# Reading a Binding Site: an Antibody Fv on a Biotin/Lipoyl-Containing Protein

We start with two sequences. The target is a biotin/lipoyl-containing protein from 16SrIV, and the sequence may be only one domain of it.

Target: MKKIEELRFTEEEGTIINCNFKVGDKVQEGEIIFVVETDKINAEITSPKTGVIKELFFKEQDIVKNSDLLALIE

Starting antibody Fv: VH: EVKLEESGGGLVQPGGSMKLSCVASGITFEFYDMSWVRQSPEKGLEWVAEIKDKAGNYATHYAASVKGRFTISRDDSKSSVYLQMNNLRPEDTGIYYCTTGGGGPQPFQYWGQGTSLTVSS VL: DIVLTQSPASLAVSLGQRATISCRASESLLSGKQNYLNWFQQRPGQPPKLLIYAASQLESGVPARFSGSGSGTDFSLNIHPMEEDDTAMYFCQQYYSNTRTFGGGTKLEIK

Here is the predicted structure of the unmutated complex.
């Protein structure tokens, strides 16, 4: 049974400046899926597990806010 | 390929009831907010109702014009959203679309083809 | 409810020229850096199709000749160059409020 993991943005707000993955790509736990420019730092958003990207909800240049669902990893 | 397929429309007399269904495929349905939007020549596009996903505690919201008469619900195991419509009025006539109401910057990304409702005596 | 006023109601544009459609909101749609405004295209007999989200972000698969601009209460959809397939109704829609609302639509056709 495959468990779907949610990847959510945890800072207040930012702009996605990089995403190197597409739906269907394999990812390893800890691999950087998004880089998000915030007021403080460039946040690196990593996969919570090894799996496959089932959904991507955001793309480069999108603005993201706290708790936004960025991706589903299966 | 994402598909949203509505069904259940038809002709009904004022005061009657009707239930619309929408089945989704090609998305991970349980992670999408869902909405119904209707369209008529007189009022154009009009949002009707939404139901949030699990993260939103399945909260529902309604347009003032339908509140108390319409009930939106979902069954994630069937990838389906429903609209129960009671005490129907002629002004409820229109095409009813099922659409994603996702929480990100692009709600209303996917739309069904619509199902027609006519409320007339 | 937030009222969206589109103008013009109808527009005819020559092939290859620029079409501009305006949408004015009764309240600001800006929160932080994000404007909560969509643009939709609707061809006869079809459901609406999302073109632009967040006022200026192009939806995947939409041609680059579509663009959105504006912030707060005043927004525009631009189509350049105008092509035959762009004959349609165009709607703005706000998702700032939980009670979503649409503009009245703009009919765009080839001159």
């Amino acid at each position: 049974m495959k468990k779907i993991e949610e990847l959510r943005f945890t800072e207040e707000e930012g702009t996605i400046i990089n995403c190197n993955f597409k739906v269907g790509d394999k990812v390893q736990e800890g691999e950087i899926i998004f880089v998000v420019e915030t007021d403080k730092i460039n946040a690196e958003i990593t996969s919570p597990k090894t799996g496959v990207i089932k959904e991507l909800f955001f793309k480069e240049q999108d603005i993201v806010k706290n708790s936004d669902l960025l991706a589903l990893i299966e | 390929e994402v598909k949203l397929e509505e069904s259940g429309g038809g002709l009904v007399q004022p005061g009657g009831s009707m239930k619309l269904s929408c089945v989704a495929s090609g998305i991970t349905f349980e992670f999408y907010d869902m909405s119904w939007v209707r369209q008529s020549p007189e009022k154009g596009l009009e949002w009707v109702a939404e139901i949030k996903d699990k993260a939103g505690n399945y909260a529902t919201h309604y347009a003032a014009s339908v509140k108390g008469r319409f009930t939106i619900s979902r069954d994630d195991s069937k990838s389906s959203v429903y609209l129960q419509m009671n005490n129907l009025r002629p002004e409820d006539t229109g095409i009813y679309y099922c659409t994603t109401g996702g929480g990100g910057p692009q709600p209303f990304q996917y739309w069904g083809q619509g199902t027609s409702l006519t409320v007339s005596s | 409810d937030i009222v969206l006023t589109q103008s013009p109601a109808s527009l005819a544009v020559s092939l290859g020229q620029r079409a501009t459609i305006s949408c004015r909101a009764s309240e600001s749609l800006l929160s932080g850096k994000q404007n909560y405004l969509n643009w939709f295209q609707q061809r006869p007999g079809q459901p609406p199709k999302l073109l632009i989200y967040a006022a200026s972000q192009l939806e995947s698969g939409v041609p680059a000749r579509f663009s959105g601009s504006g912030s707060g209460t005043d927004f525009s959809l631009n189509i350049h160059p105008m092509e035959e397939d762009d004959t349609a109704m165009y709607f703005c829609q706000q998702y700032y409020s939980n009670t979503r609302t649409f503009g009245g639509g703009t009919k765009l056709e080839i001159k």

Everything here, structures and outcomes alike, is computed, not measured in a laboratory.

Residues are numbered straight along each chain as shown. I say VH or VL for the antibody, and every other residue belongs to the target.

## The site

The target offers a mixed surface. I4, L69 and L72 make a greasy patch with E6 beside it. K54 and E55 add charge, F57 and F58 bring aromatic rings, and K59, Q61, D62, I63 and K65 continue the strip, with E13 and D39 also in reach.

In the starting model, VH F31 covers the greasy patch, while VH T28 and VH Y32 meet E55. CDR-H3 reaches F57 and F58. The light chain handles the rest, from E13 to K65.

Each candidate is judged against the best design so far, and replaces it only if its predicted binding is better.

## CDR-H3 and the light-chain loops

Our candidate here carries the mutation VH G104→N, in CDR-H3. Predicted binding is unchanged. G104 has no steady contact with the target, whereas N104 hydrogen-bonds to D68. Elsewhere, VH P105 loses its packing on F58, and VL S31 and VL Q57 lose side-chain hydrogen bonds to K65 and the Q61 backbone. The gain is probably offset by those losses.

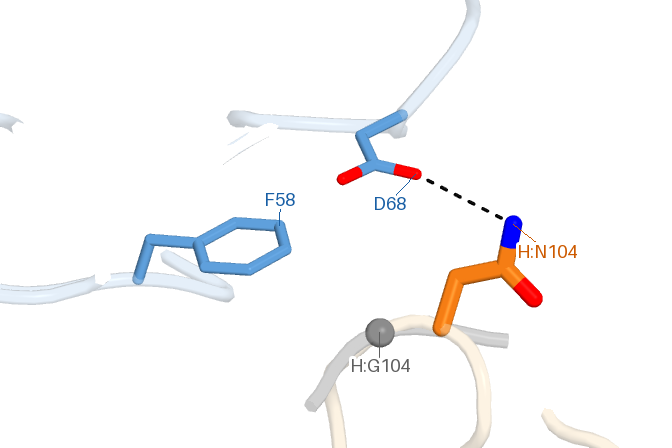
VH G104→N, with the old side chain in gray, the new one in orange, and target residues F58 and D68 in blue. These views use one predicted model apiece and draw its polar contacts as dashes; some don't hold up in repeat predictions, and the text doesn't count them.

Now VL K33→Y, in CDR-L1. This mutation is predicted to be tolerated, with no real change in binding. K33 forms a salt bridge with D39, and Y33 cannot. Yet the backbone hydrogen bond to E13 and the packing on E13 both remain, and they may be what matters here.

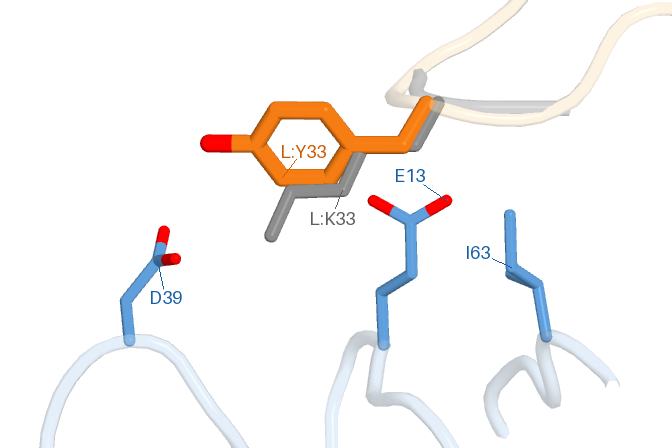
VL K33→Y, shown with target residues E13, D39 and I63.

Next is VL Q57→R, in CDR-L2. It is predicted to be badly damaging. The Q57 side chain hydrogen-bonds to D62 and to the backbone of Q61, but the model finds no reliable placement for R57. Opposite charges might have suggested a good match with D62. The longer side chain may simply not fit.

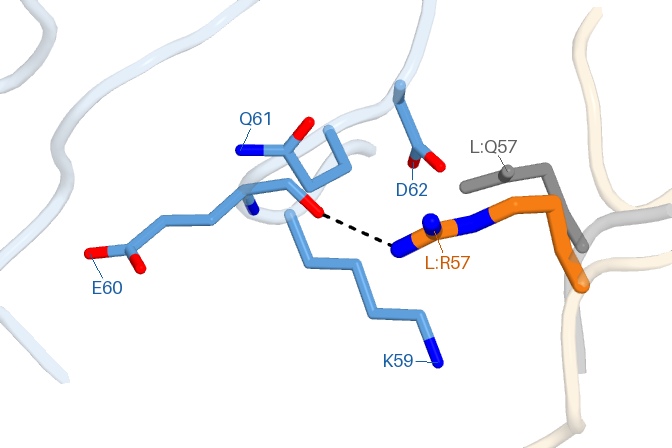
VL Q57→R, shown with target residues K59, E60, Q61 and D62.

## CDR-H1 and the tip of CDR-H3

Consider VH Y32→Q, in CDR-H1. Predicted binding is far weaker. Y32 hydrogen-bonds to E55 and lies against both E55 and F57, while Q32 has no trustworthy position in the model. Q is polar but has no aromatic ring, so lost packing is likely part of the problem.

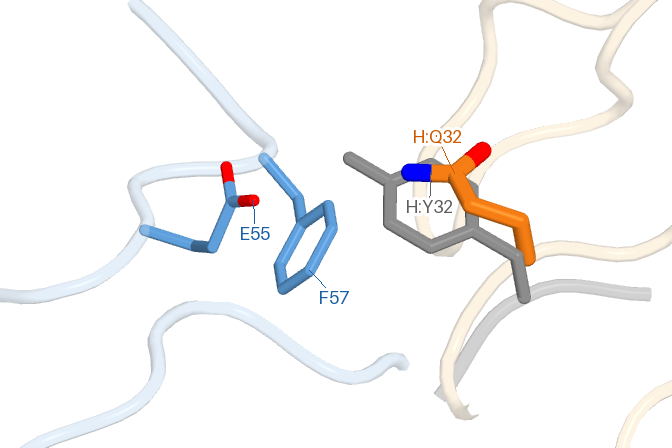
VH Y32→Q, shown with target residues E55 and F57.

With VH Q106→R, in CDR-H3, predicted binding is improved, and this candidate becomes the best design so far. The contacts do not explain it well. Q106 hydrogen-bonds to the backbone of F57, whereas R106 only grazes F57, F58, K59 and D62, and VL Q57 loses its bond to the Q61 backbone. The new positive charge near D62 may help, though K59 is close too.

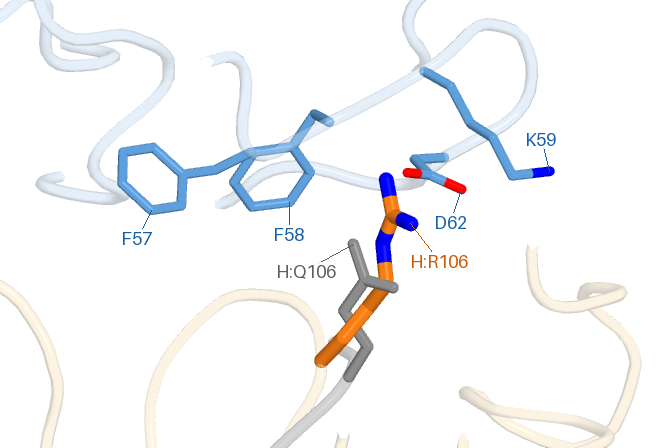
VH Q106→R, shown with target residues F57, F58, K59 and D62.

## CDR-L1 and the base of CDR-H3

We return to VL position 33 with K33→L. Predicted binding is unchanged. In the current model K33 packs on E13 and I63 without the D39 salt bridge, and L33 keeps that packing along with the backbone hydrogen bond to E13. As with Y33, the side chain's charge seems to matter little.

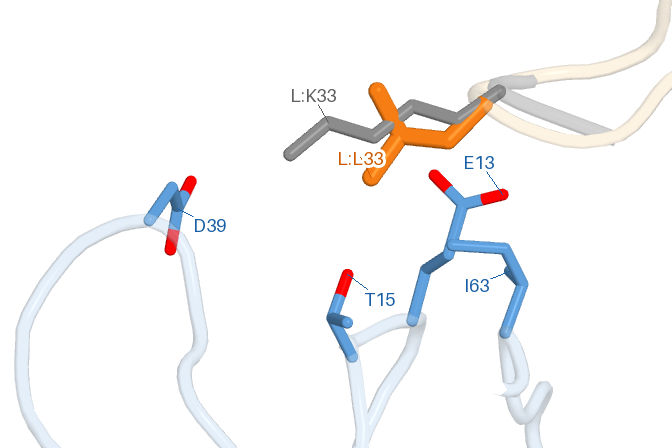
VL K33→L, shown with target residues E13, T15, D39 and I63.

Then comes VH Q109→V, towards the end of CDR-H3. It is expected to be a stronger binder, and it is carried forward as the best design so far. Neither Q109 nor V109 holds a steady contact with the target, so any benefit must be indirect. VH R106 now packs on F58, and VL Y36 trades a hydrogen bond to K65 for packing on it. VH T28 loses packing on E55, and VH P105 loses F58. Perhaps the less polar V109 helps settle the loop, but the contacts cannot prove that.

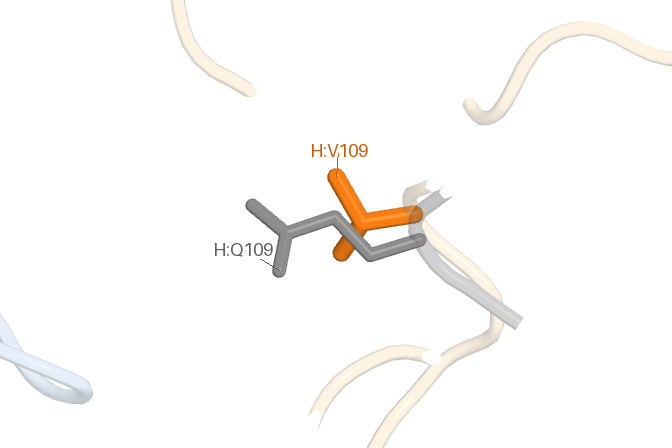
VH Q109→V, where no target residue is close enough to be drawn.

## CDR-H1, with the light chain alongside

Take VH T28→N. Predicted binding is much reduced. N28 still packs on K54 and L72, and its side chain still bonds to E55, but the backbone hydrogen bond to E55 is gone. VH R106 also loses its bond to the F57 backbone and its packing on F58. VL Y36 no longer packs on K65, though VH P105 regains F58. Even a small polar swap seems to disturb this region.

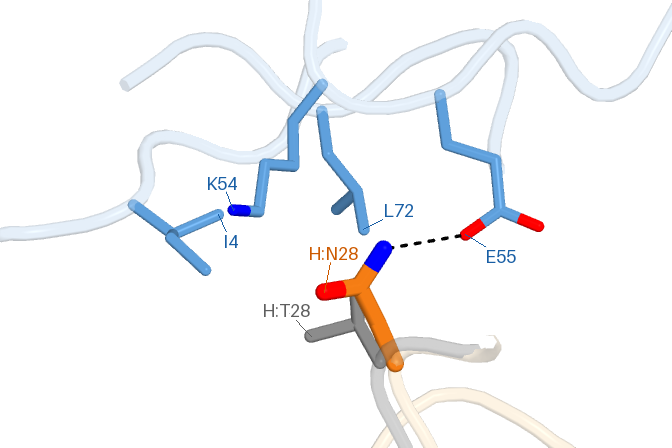
VH T28→N, shown with target residues I4, K54, E55 and L72.

The neighbouring mutation is VH F31→N. It is predicted to weaken binding greatly. F31 packs across I4, E6, L69 and L72, and the model cannot confidently place N31. A small polar side chain is a poor match for so greasy a patch.

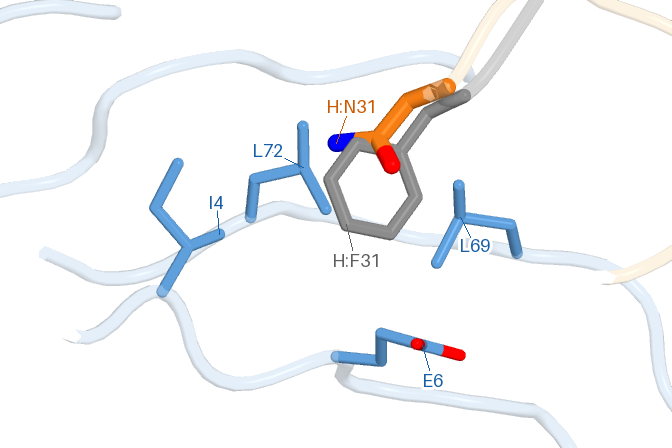
VH F31→N, laid onto the earlier design's pose, with target residues I4, E6, L69 and L72.

On the light chain we try VL Y53→Q, in the framework. This is expected to be a much weaker binder. Y53 packs on K59 and D62 and hydrogen-bonds to D62, but Q53 holds nothing steadily. VH R106 shifts as well, giving up the F57 backbone and F58 to pack on F57, where VH P105 joins it. The smaller side chain, with no ring, probably cannot span the same surface.

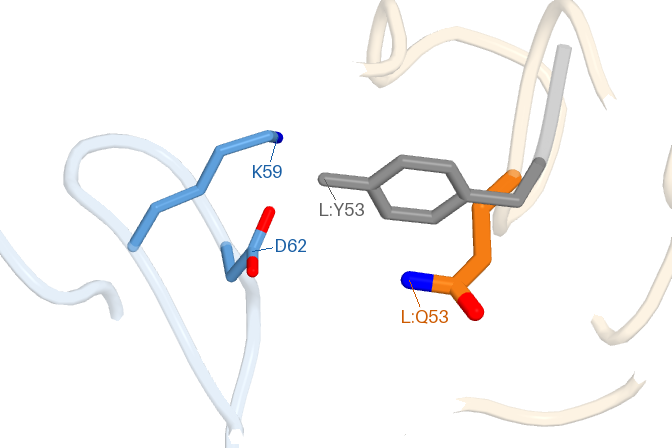
VL Y53→Q, shown with target residues K59 and D62.

Back in CDR-H1, the mutation is VH Y32→T. Predicted binding is far weaker. T32 makes no steady contact, so Y32's bond to E55 and its packing on E55 and F57 all disappear. VH T28 loses its backbone bond to E55, and VH R106 lets go of the F57 backbone and F58. New contacts from VH P105 to F58 and VL Y36 to K65 do not make up for this. T keeps a hydroxyl, but is probably too small to reach.

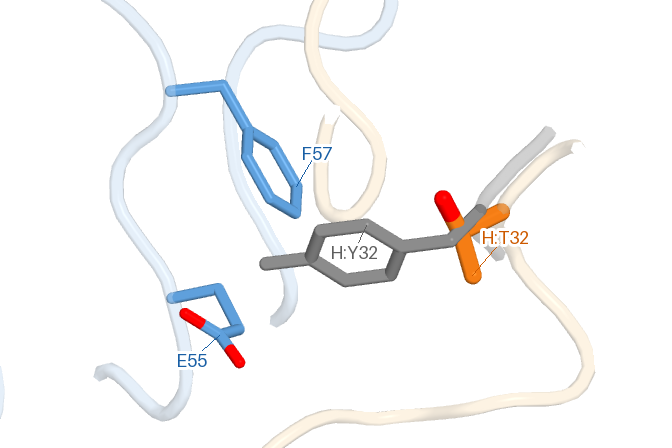
VH Y32→T, shown with target residues E55 and F57.

Now VL Q57→H. This mutation is predicted to be severely damaging, which is puzzling. In the best design so far, Q57 only brushes Q61 and D62, while H57 packs on Q61 and hydrogen-bonds to its backbone. Local contact grows, yet binding is predicted to fall. VH P105 replaces VH R106 on F58, which may contribute, but the contacts leave the result largely unexplained.

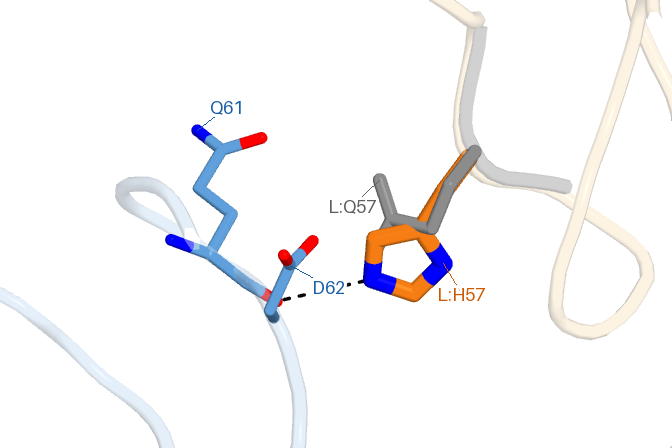
VL Q57→H, shown with target residues Q61 and D62.

What does the hydroxyl of VH Y32 do? Y32→F removes it and keeps the ring. Predicted binding is much reduced. F32 still packs on E55 and F57, but the hydrogen bond to E55 is lost. There are knock-on losses too: VH T28 from K54, VH R106 from F58, and VL K33 from packing on E13. T28 does gain packing on E55, and VL Y36 a bond to K65. The missing hydroxyl is the likeliest root of the drop.

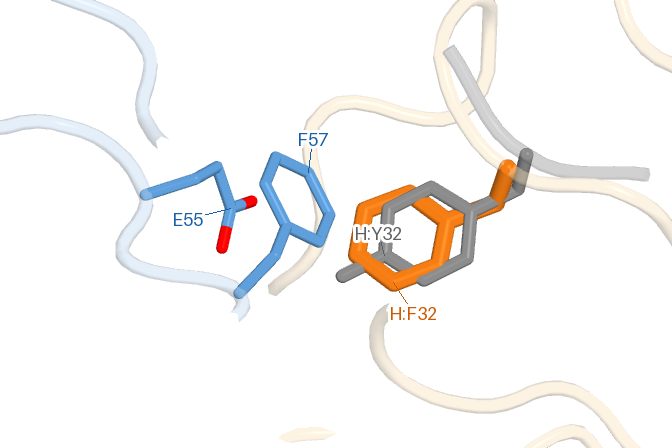
VH Y32→F, shown with target residues E55 and F57.

## The rim of CDR-H1 and its greasy neighbour

VH E30→Y gives a candidate expected to be a far weaker binder. Both E30 and Y30 merely skim I4, so the contacts offer no explanation. The mutation adds bulk and removes a negative charge, and we cannot tell which matters.

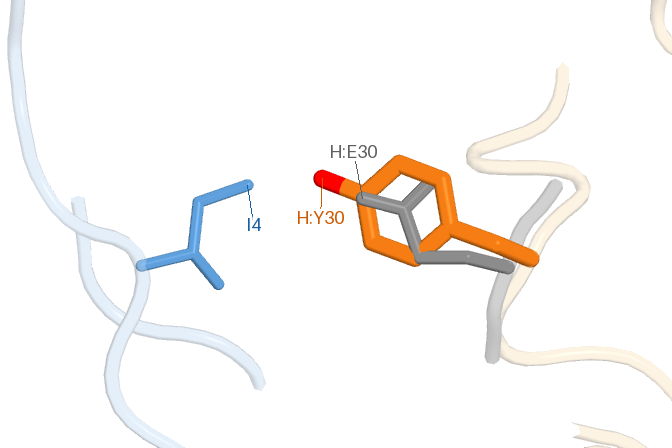
VH E30→Y, shown with target residue I4.

At the next position we have VH F31→L. Predicted binding falls sharply. L31 holds on to E6 and L72 but loses I4 and L69, and VH T28 loses K54. L is hydrophobic, but it has no ring and probably covers less of the patch.

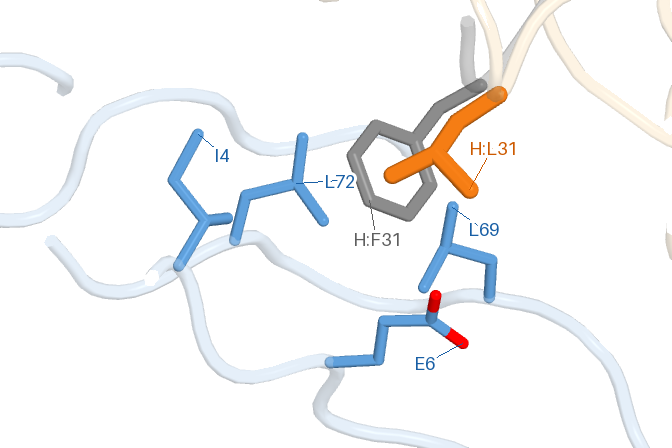
VH F31→L, shown with target residues I4, E6, L69 and L72.

VH F31→M asks a similar question with a longer, more flexible side chain. It too is predicted to be highly damaging. The model gives M31 no dependable position, in contrast to F31's broad packing. Being greasy does not seem to be enough here, and the aromatic ring appears to matter.

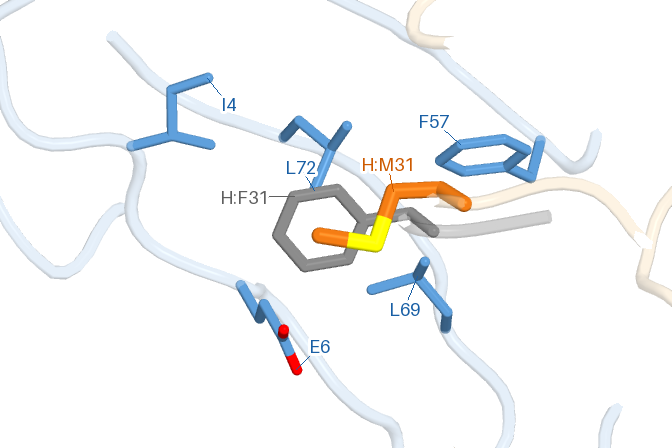
VH F31→M, shown with target residues I4, E6, F57, L69 and L72.

## CDR-L1 again

VL Q34→E is predicted to be tolerated, leaving binding about the same. Both Q34 and E34 pack on I63. The two side chains are similar in size, and the added negative charge appears to matter little.

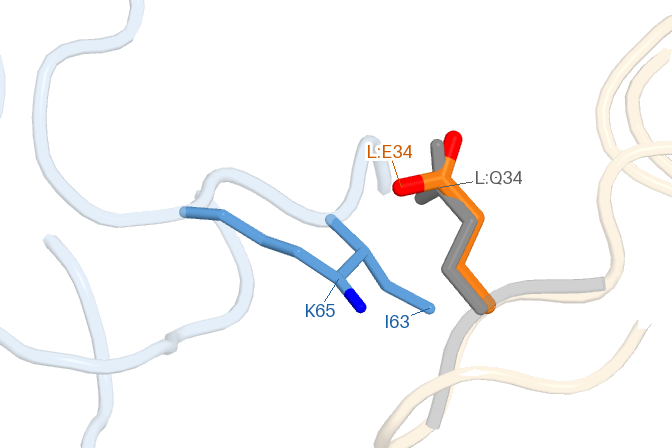
VL Q34→E, shown with target residues I63 and K65.

With VL S31→N, predicted binding stays level. N31 keeps both hydrogen bonds to K65, one from its backbone and one from its side chain, while VL Y36 loses its packing there. One small polar residue seems to do the other's job.

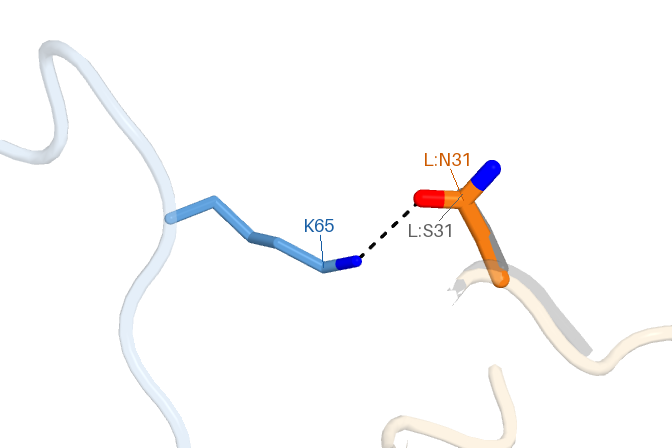
VL S31→N, shown with target residue K65.

## The design we end with

The overall best is the starting antibody with VH Q106→R and VH Q109→V. It is predicted to bind far more strongly than the start.

Final antibody Fv: VH: EVKLEESGGGLVQPGGSMKLSCVASGITFEFYDMSWVRQSPEKGLEWVAEIKDKAGNYATHYAASVKGRFTISRDDSKSSVYLQMNNLRPEDTGIYYCTTGGGGPRPFVYWGQGTSLTVSS VL: DIVLTQSPASLAVSLGQRATISCRASESLLSGKQNYLNWFQQRPGQPPKLLIYAASQLESGVPARFSGSGSGTDFSLNIHPMEEDDTAMYFCQQYYSNTRTFGGGTKLEIK

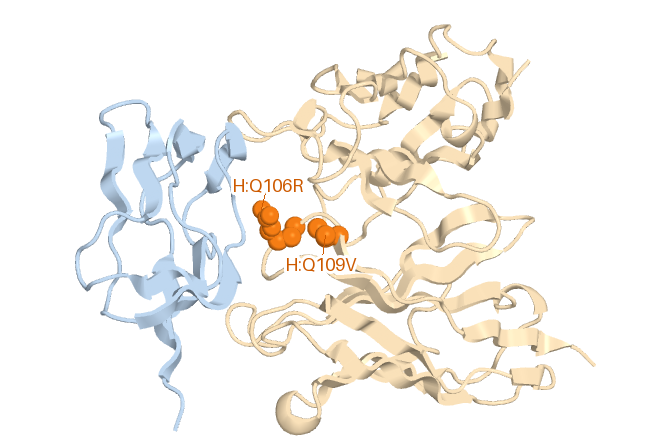
The whole final complex, with the target in pale blue, the binder in pale orange, and the side chains that differ from the start as orange spheres.

## What this target wants from a binder

The predictions favor a CDR-H1 that stays as it is. Position 31 wants the aromatic F against I4, E6, L69 and L72, since N, L and M all fare far worse. Position 32 wants both the ring and the hydroxyl of Y, for F57 and E55: F keeps the ring, T keeps a hydroxyl, and neither suffices. T28 is best left alone, though only N has been tried, and Y at position 30 is best avoided.

In CDR-H3, R is favored over Q at 106, and V over Q at 109. The second lesson is that a residue without steady target contact can still matter, even when we cannot say how.

On the light chain, Y53 should keep its grip on K59 and D62. Q57 should also stay, since both R and H are predicted to be damaging, even though its own contacts look faint in the improved design. CDR-L1 is more forgiving: positions 31, 33 and 34 accept the changes tried, as long as the contacts with K65, E13 and I63 survive.

So the predictions favor protecting the aromatic anchors, and spending further changes on CDR-H3 and CDR-L1.